How does a small protein hold on to a surface that is partly oily and partly charged? Its nonpolar side chains have to fit the greasy patch, while any polar group it takes out of water needs a new partner. That is the problem posed by our target, a DUF7673 domain-containing protein from Betaproteobacteria.

Here is the target: MDRERTEAHRQLPAIRAAGVEALKRLLAVAQGNSGQCRYVAGFLLGLYNGDRFKVDLTDFRCLDRKIFLDCIAVLAMDYQPEKEVHCYFDDGGKIWEQLARDWNIPDYSLAKTGDQ

And here is the starting minibinder, 78 residues long: DKKEKYQEKFIKTLQDFFDQFVSLLKKGKLGKNDEDFEILSYLLEKMAEVALKNMPKDSKNYKIAEKILENLYKIKKS

Predicted complex (target, then binder):
Amino acid sequence: MDRERTEAHRQLPAIRAAGVEALKRLLAVAQGNSGQCRYVAGFLLGLYNGDRFKVDLTDFRCLDRKIFLDCIAVLAMDYQPEKEVHCYFDDGGKIWEQLARDWNIPDYSLAKTGDQ
Amino acid sequence: DKKEKYQEKFIKTLQDFFDQFVSLLKKGKLGKNDEDFEILSYLLEKMAEVALKNMPKDSKNYKIAEKILENLYKIKKS
């Protein structure tokens, strides 16, 4: 019925493949030791649990162009992914929780439940 | 099955990012001539375009994305 939605459906496998490759690159960046790595970790944690981890929009201003475009590729996939972002990786939940610890990313669930 | 859940999450994220964008402009922390204005507006446009390409036109989520993109264009032209 909707020609744009039909065309988008045809492109979905390619969008997912590109998004997964971008996600792998972003995780490697987030596990690095540079200043922008923290911003990437914050982005990934926001995708993982947006109630616990809040993304600051200004973080995107601090990213190299290639890393910024990888974030966009992940977002393009994330409207209808095959699974949660951490589920593309063995032990992904542990990996993402370690990112939060490594970078001391604020976790809004650690105050009172429902008050954040 | 899970399509609606992911689309709701996506639109919630887009709305949050747009609200932050507007807040930065209102507070004078982002100017329309800043390089960062182009970076952040591009991000918002790409996210809105994803929703408009992929969500039913009669859905609440489509209408939210459409309104955000319309408001973004007004901001860019002002």

Every structure and binding effect you will hear about is a prediction from computer-generated interfaces, not a measurement.

The binder lays two helices across the target's Leu57, Phe60, Phe68, Ile72, Leu75 and Tyr79, with Arg61, Asp78 and Glu84 nearby. Each round makes its swaps on the best design so far, which I'll call the template. The swapped residues always belong to the binder, and the residues they touch belong to the target.

We begin with Y6W+L24V+V50M. In the first helix, Tyr6 rests on Pro81 and Glu84, and Leu24 on Thr58; in the second, Val50 meets Ala76 and Tyr79. In simulations, this variant binds far less favorably than the template. It has no reliable pose, so I can only suggest that the bulkier tryptophan or methionine fits poorly, or that valine falls short of Thr58.

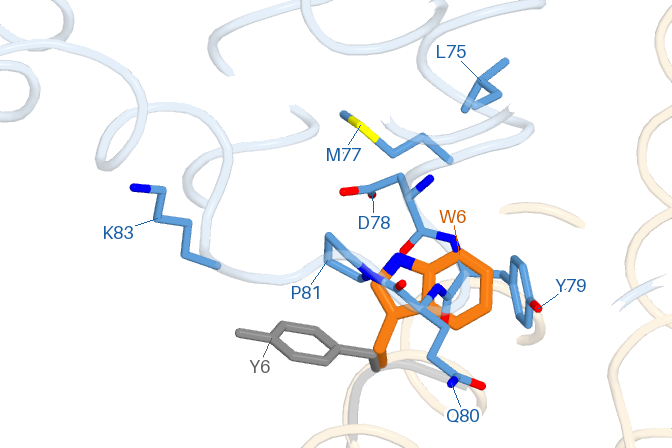
Y6W laid onto the template's pose near Tyr79, Gln80 and Pro81, with the old side chain gray, the new one orange and target residues blue. These views use one predicted model apiece and draw its polar contacts as dashes; the discussion ignores those that don't recur across predictions.

Round two is I39L+V50I, both in the second helix. Ile39 touches Phe68, and Val50 sits against Ala76 and Tyr79. Predicted affinity increases, and this becomes the template. Both replacements keep those partners. The binder's Phe10 now reaches Leu75, while its Lys9 and Lys12 lose salt bridges to Glu84 and Asp51. Better nonpolar packing may outweigh those losses, though neither swap can claim the credit alone.

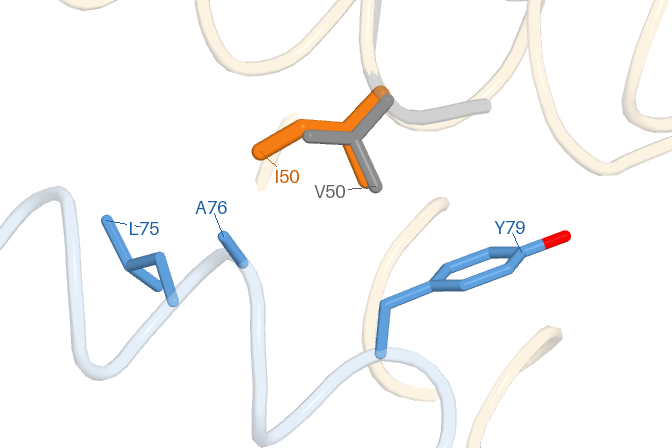
V50I beside the target's Leu75, Ala76 and Tyr79.

Next comes K9L+D16N, in the first helix. Lys9 lies against Leu47 and hydrogen-bonds to its backbone, while Asp16 only grazes Val55. Engagement with the target likely fades sharply. Leu9 finds no lasting partner, and Asn16 remains marginal. Leucine cannot donate a side-chain hydrogen bond, which plausibly matters at this polar edge.

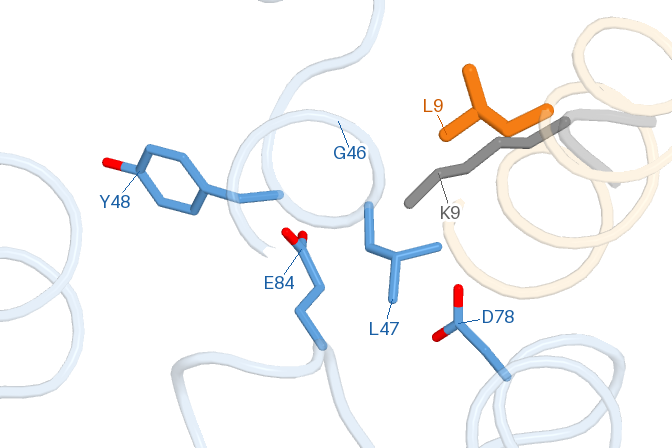
K9L with the target's Leu47, Asp78 and Glu84.

Round four tries F17V+I50L+N54I. Phe17 spreads over Val55, Leu57 and Phe60; Ile50 touches Ala76 and Tyr79; Asn54 also leans on Tyr79. Affinity is estimated to be far lower than the template's. No dependable pose emerges. I suspect valine leaves a hollow where the ring sat, but the other swaps may contribute.

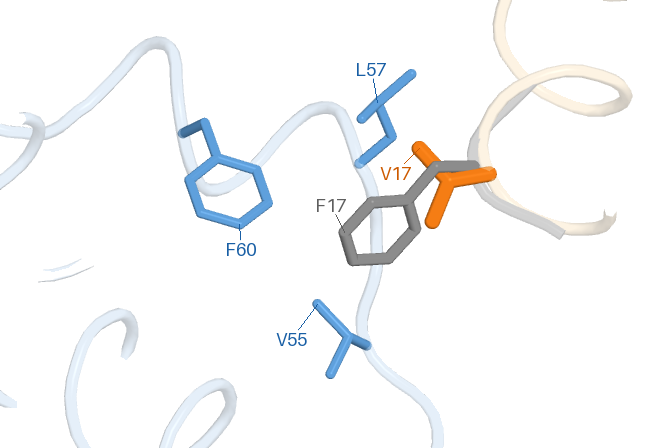
F17V overlaid on the template's pose, with the target's Val55, Leu57 and Phe60.

Now consider Q20L+K57Y. Gln20, in the first helix, packs against Leu57 and hydrogen-bonds to the backbone of Val55 and Leu57. The binder's Lys57, in a loop, just brushes Glu4. The simulated variant binds much less favorably, with no trustworthy placement on the target. Exposed backbone needs polar partners, and a leucine side chain cannot stand in for glutamine's amide, a likely part of the cost.

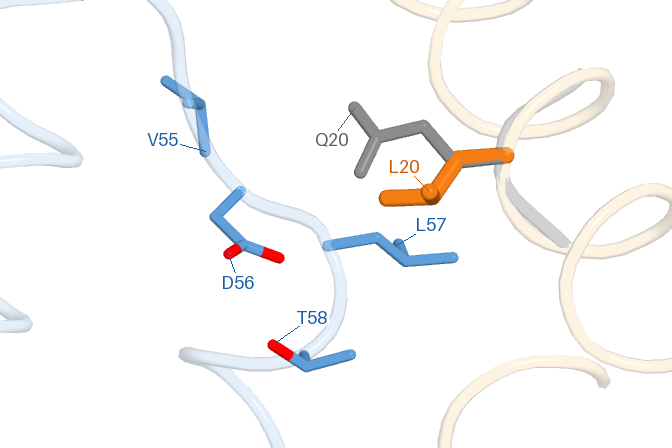
Q20L superimposed on the template's pose beside target residues Val55 through Thr58.

Round six is K9R+I50V. Lys9 still holds Leu47 and its backbone, and Ile50 covers Ala76 and Tyr79. Computed affinity rises, and we carry both swaps forward. Arg9 trades Leu47 for salt bridges to Asp78 and Glu84, while Val50 keeps the same neighbors. The binder's Gln7 loses a hydrogen bond to Tyr79, and its Phe10 leaves Leu75. Arginine's broad, charged tip suits a pair of carboxylates, so it is the likelier source of the gain, especially as position 50 simply returns to its original residue.

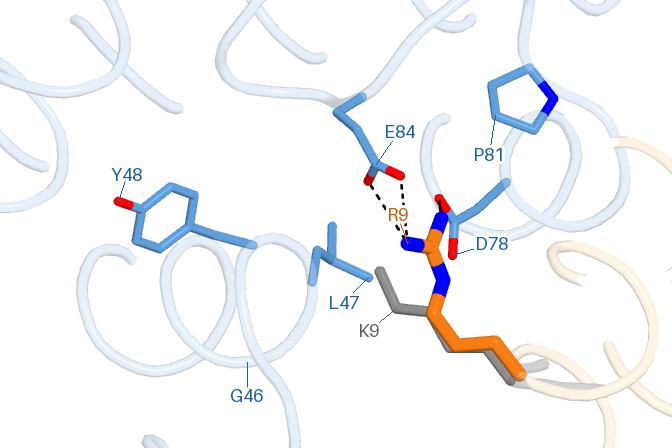
K9R among the target's Leu47, Asp78 and Glu84.

On to K46Q+P56K. Lys46, in the second helix, lies on Ile72, and Pro56, in the following loop, on Arg5. Engagement likely remains steady, and the template stays. Gln46 still covers Ile72, Lys56 scarcely meets Arg5, and the binder's Lys57 loses a salt bridge to Glu4. Perhaps position 46 mainly supplies a carbon stem, which lysine and glutamine both have.

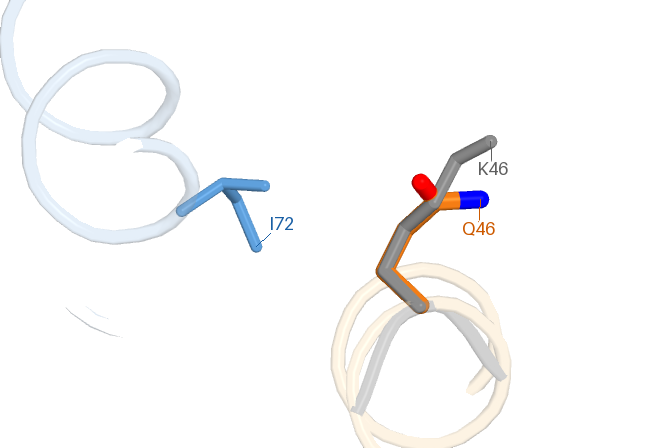
K46Q next to the target's Ile72.

Round eight pairs K3L+F17A. Lys3, near the start of the first helix, touches Gln80, and Phe17 covers Val55, Leu57 and Phe60. Estimated affinity falls far below the template's, and the pose is uncertain. As in round four, shrinking Phe17 accompanies a large loss. That suggests the patch needs its ring, although neither round changes it alone.

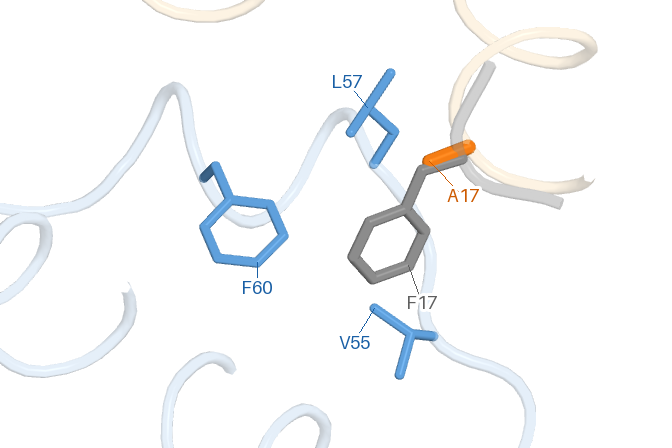
F17A with the target's Val55, Leu57 and Phe60.

Then we have Y6R+F10L, a turn apart on the first helix. Tyr6 contacts Pro81 and Glu84, and Phe10 contacts Tyr79. In the modelled complex, binding is far less favorable. Yet Arg6 keeps Pro81 and forms a salt bridge to Glu84, which the binder's Lys5 gives up. Leu10 still touches Tyr79, and the binder's Asn54 gains a hydrogen bond to Gln80. These contacts don't explain the drop, though flat rings may cover this surface better.

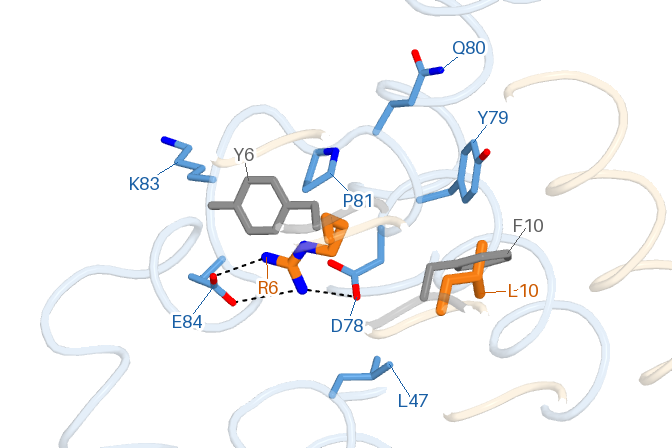
Y6R+F10L near the target's Tyr79, Pro81 and Glu84.

Round ten brings F21R+Y42P. Phe21, in the first helix, sits on Leu57; Tyr42, in the second, on Phe68 and Ile72. Predicted affinity decreases steeply, and no convincing pose is found. Either swap could be responsible: arginine brings charge to an oily spot, and proline tends to break a helix.

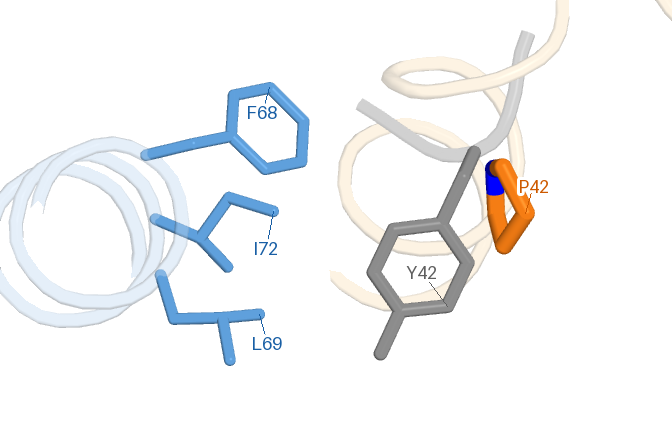
Y42P placed on the template's pose beside the target's Phe68, Leu69 and Ile72.

Round eleven is F10Y+N54L+P56K. Phe10 and Asn54 both rest on Tyr79, Asn54 with a hydrogen bond as well, and Pro56 touches Arg5. Engagement likely intensifies, giving us a new template. Tyr10 stays on Tyr79, and Lys56 has no regular partner. Leu54 now nestles among Ala8, His9, Leu12 and Tyr79, its backbone hydrogen-bonding to His9. Elsewhere on the binder, Gln7 regains its bond to Tyr79 and Leu43 reaches Leu75, while Lys5 and Lys57 lose salt bridges. Leucine's wider nonpolar contact is an attractive explanation, but the swaps arrive together.

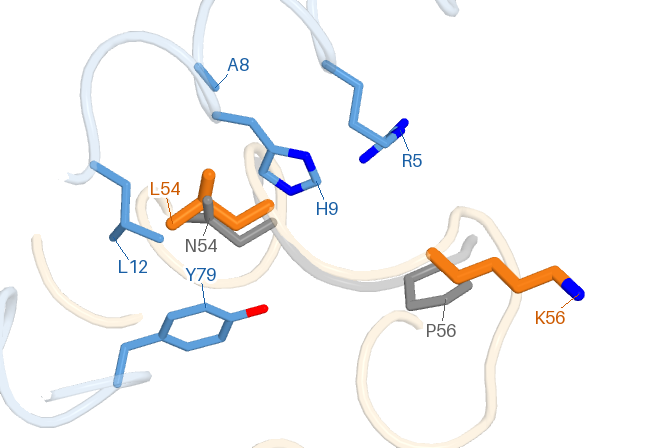
N54L+P56K with the target's Arg5, Ala8, His9, Leu12 and Tyr79.

Now take Y6F+L39Q. Tyr6 lies on Pro81, and Leu39 against Phe60 and Phe68. Affinity is estimated to be much lower than the template's. Phe6 keeps Pro81, while Gln39 touches Phe68 and hydrogen-bonds to the backbone of Phe60. That bond may not repay the cost of taking an amide out of water among aromatic rings, though the missing tyrosine hydroxyl could also matter.

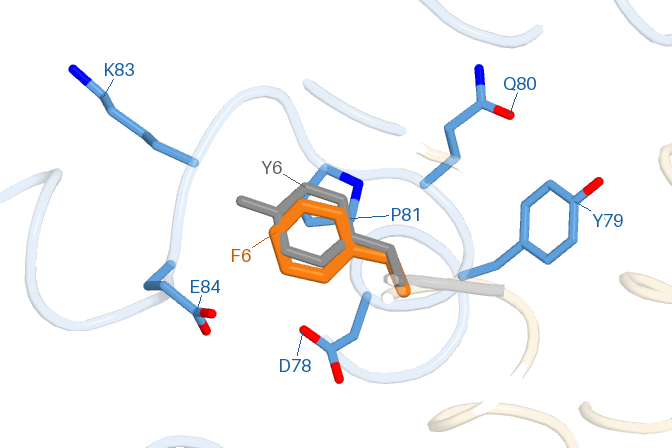
Y6F near the target's Gln80, Pro81 and Glu84.

Round thirteen tests D16N+L54W. Asp16 skims Val55, and Leu54 sits among Ala8, His9, Leu12 and Tyr79. In simulation, the variant binds far less favorably. Asn16 again makes little contact. Trp54 keeps Ala8 and Tyr79 and reaches Ile15, but abandons His9 and Leu12; the binder's Gln7 also lets go of Gln80, and its Leu43 of Leu75. Tryptophan looks too bulky here. Still, D16N also appeared in round three's loss, so it may not be harmless.

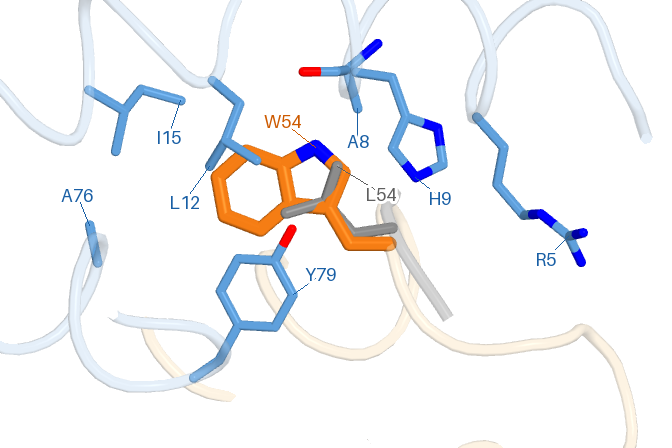
L54W among the target's Ala8, His9, Leu12, Ile15 and Tyr79.

Next is L40Y+L43I+L54K, all in the second helix. Leu40 touches Leu57; Leu43 spans Phe60, Phe68, Ile72 and Leu75; and Leu54 occupies its niche by Leu12. Computed affinity drops heavily, leaving no well-defined pose. Extra bulk at 40, altered branching at 43 or charge at 54 could each spoil the nonpolar fit.

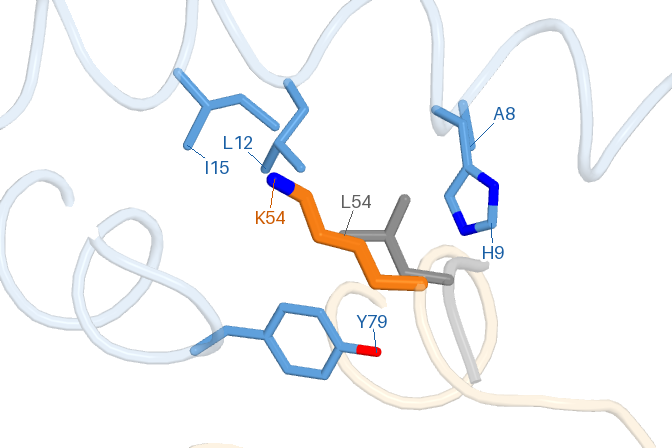
L54K overlaid on the template's pose, with the target's Ala8, His9, Leu12 and Tyr79.

Round fifteen is Y10L+L24S. Tyr10 leans on Tyr79, and Leu24 on Thr58. Engagement likely weakens greatly, and the variant cannot be placed with confidence. Leucine at 10 and a smaller residue at 24 have each accompanied a large loss before, so reduced coverage at either spot is plausible.

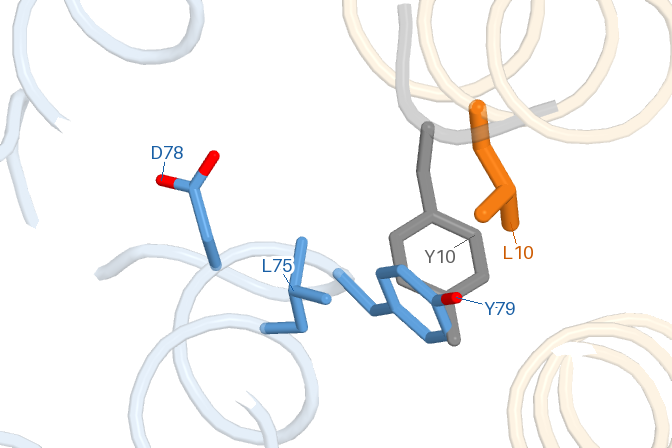
Y10L superimposed on the template's pose near the target's Leu75, Asp78 and Tyr79.

Round sixteen combines K3L+K29D+M47K. Lys3 touches Gln80; Lys29, in the loop between the helices, hardly reaches Arg61; and Met47, in the second helix, rests on Leu75. Estimated affinity is far below the template's. Leu3 keeps Gln80, and the backbone of Asp29 hydrogen-bonds to Arg61, but Lys47 nearly loses Leu75. The binder's Tyr10 gains contact with Asp78 and its Leu54 a backbone bond to Tyr79, while its Gln7 loses the bond to Gln80. Replacing methionine with a charge beside Leu75 seems the likeliest cost.

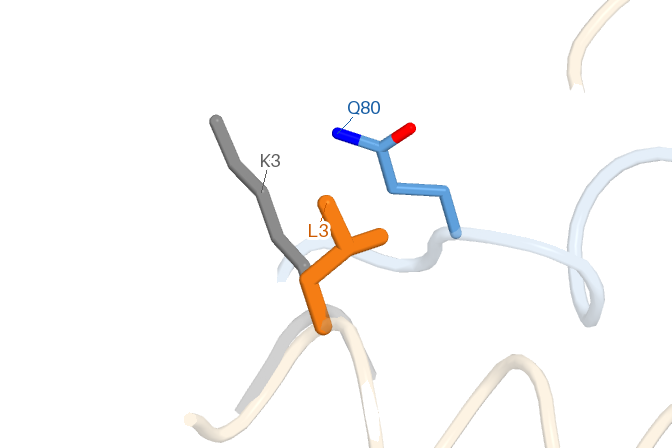
K3L beside the target's Gln80.

The best design overall is therefore round eleven's, carrying K9R+F10Y+I39L+N54L+P56K. It is predicted to bind far better than the start, with a confidently modelled interface.

Here is its sequence: DKKEKYQERYIKTLQDFFDQFVSLLKKGKLGKNDEDFELLSYLLEKMAEVALKLMKKDSKNYKIAEKILENLYKIKKS

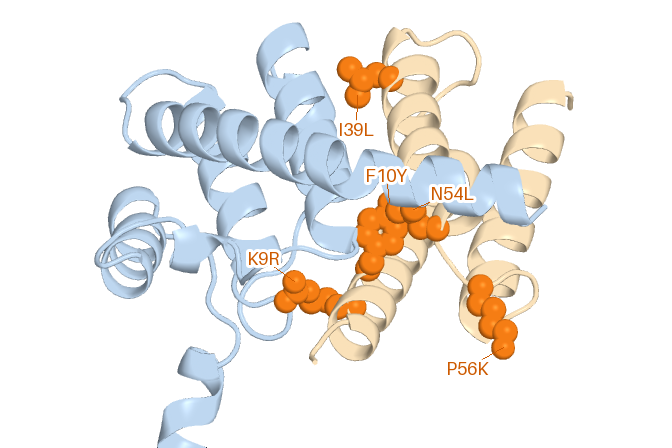
The whole final complex, with the target pale blue, the binder pale orange and the side chains that differ from the start as orange spheres.

So what does this target want? Remembering that no swap was tested alone, the predictions favor a continuous nonpolar face on the binder. That means Phe17 and Phe21 around the target's Leu57, with Leu40 alongside and Leu24 on Thr58. It means Leu39, Tyr42 and Leu43 over the target's Phe68, and Met47 on its Leu75. Around the target's Tyr79, they favor an aromatic ring at binder position 10, a compact branched residue at 50 and leucine at 54, with Tyr6 nearby on Pro81.

At the edges, they favor well-matched polar groups: the binder's Arg9 for Asp78 and Glu84, and its Gln20 for the backbone of Val55 and Leu57. Its Asp36 stays paired with Arg61, though that is never tested, and positions 46 and 56 seem tolerant. The predictions argue against shrinking the rings at 10 and 17, crowding position 54, putting proline into a contact helix, turning the polar anchors greasy, or placing charges and amides in the oily center.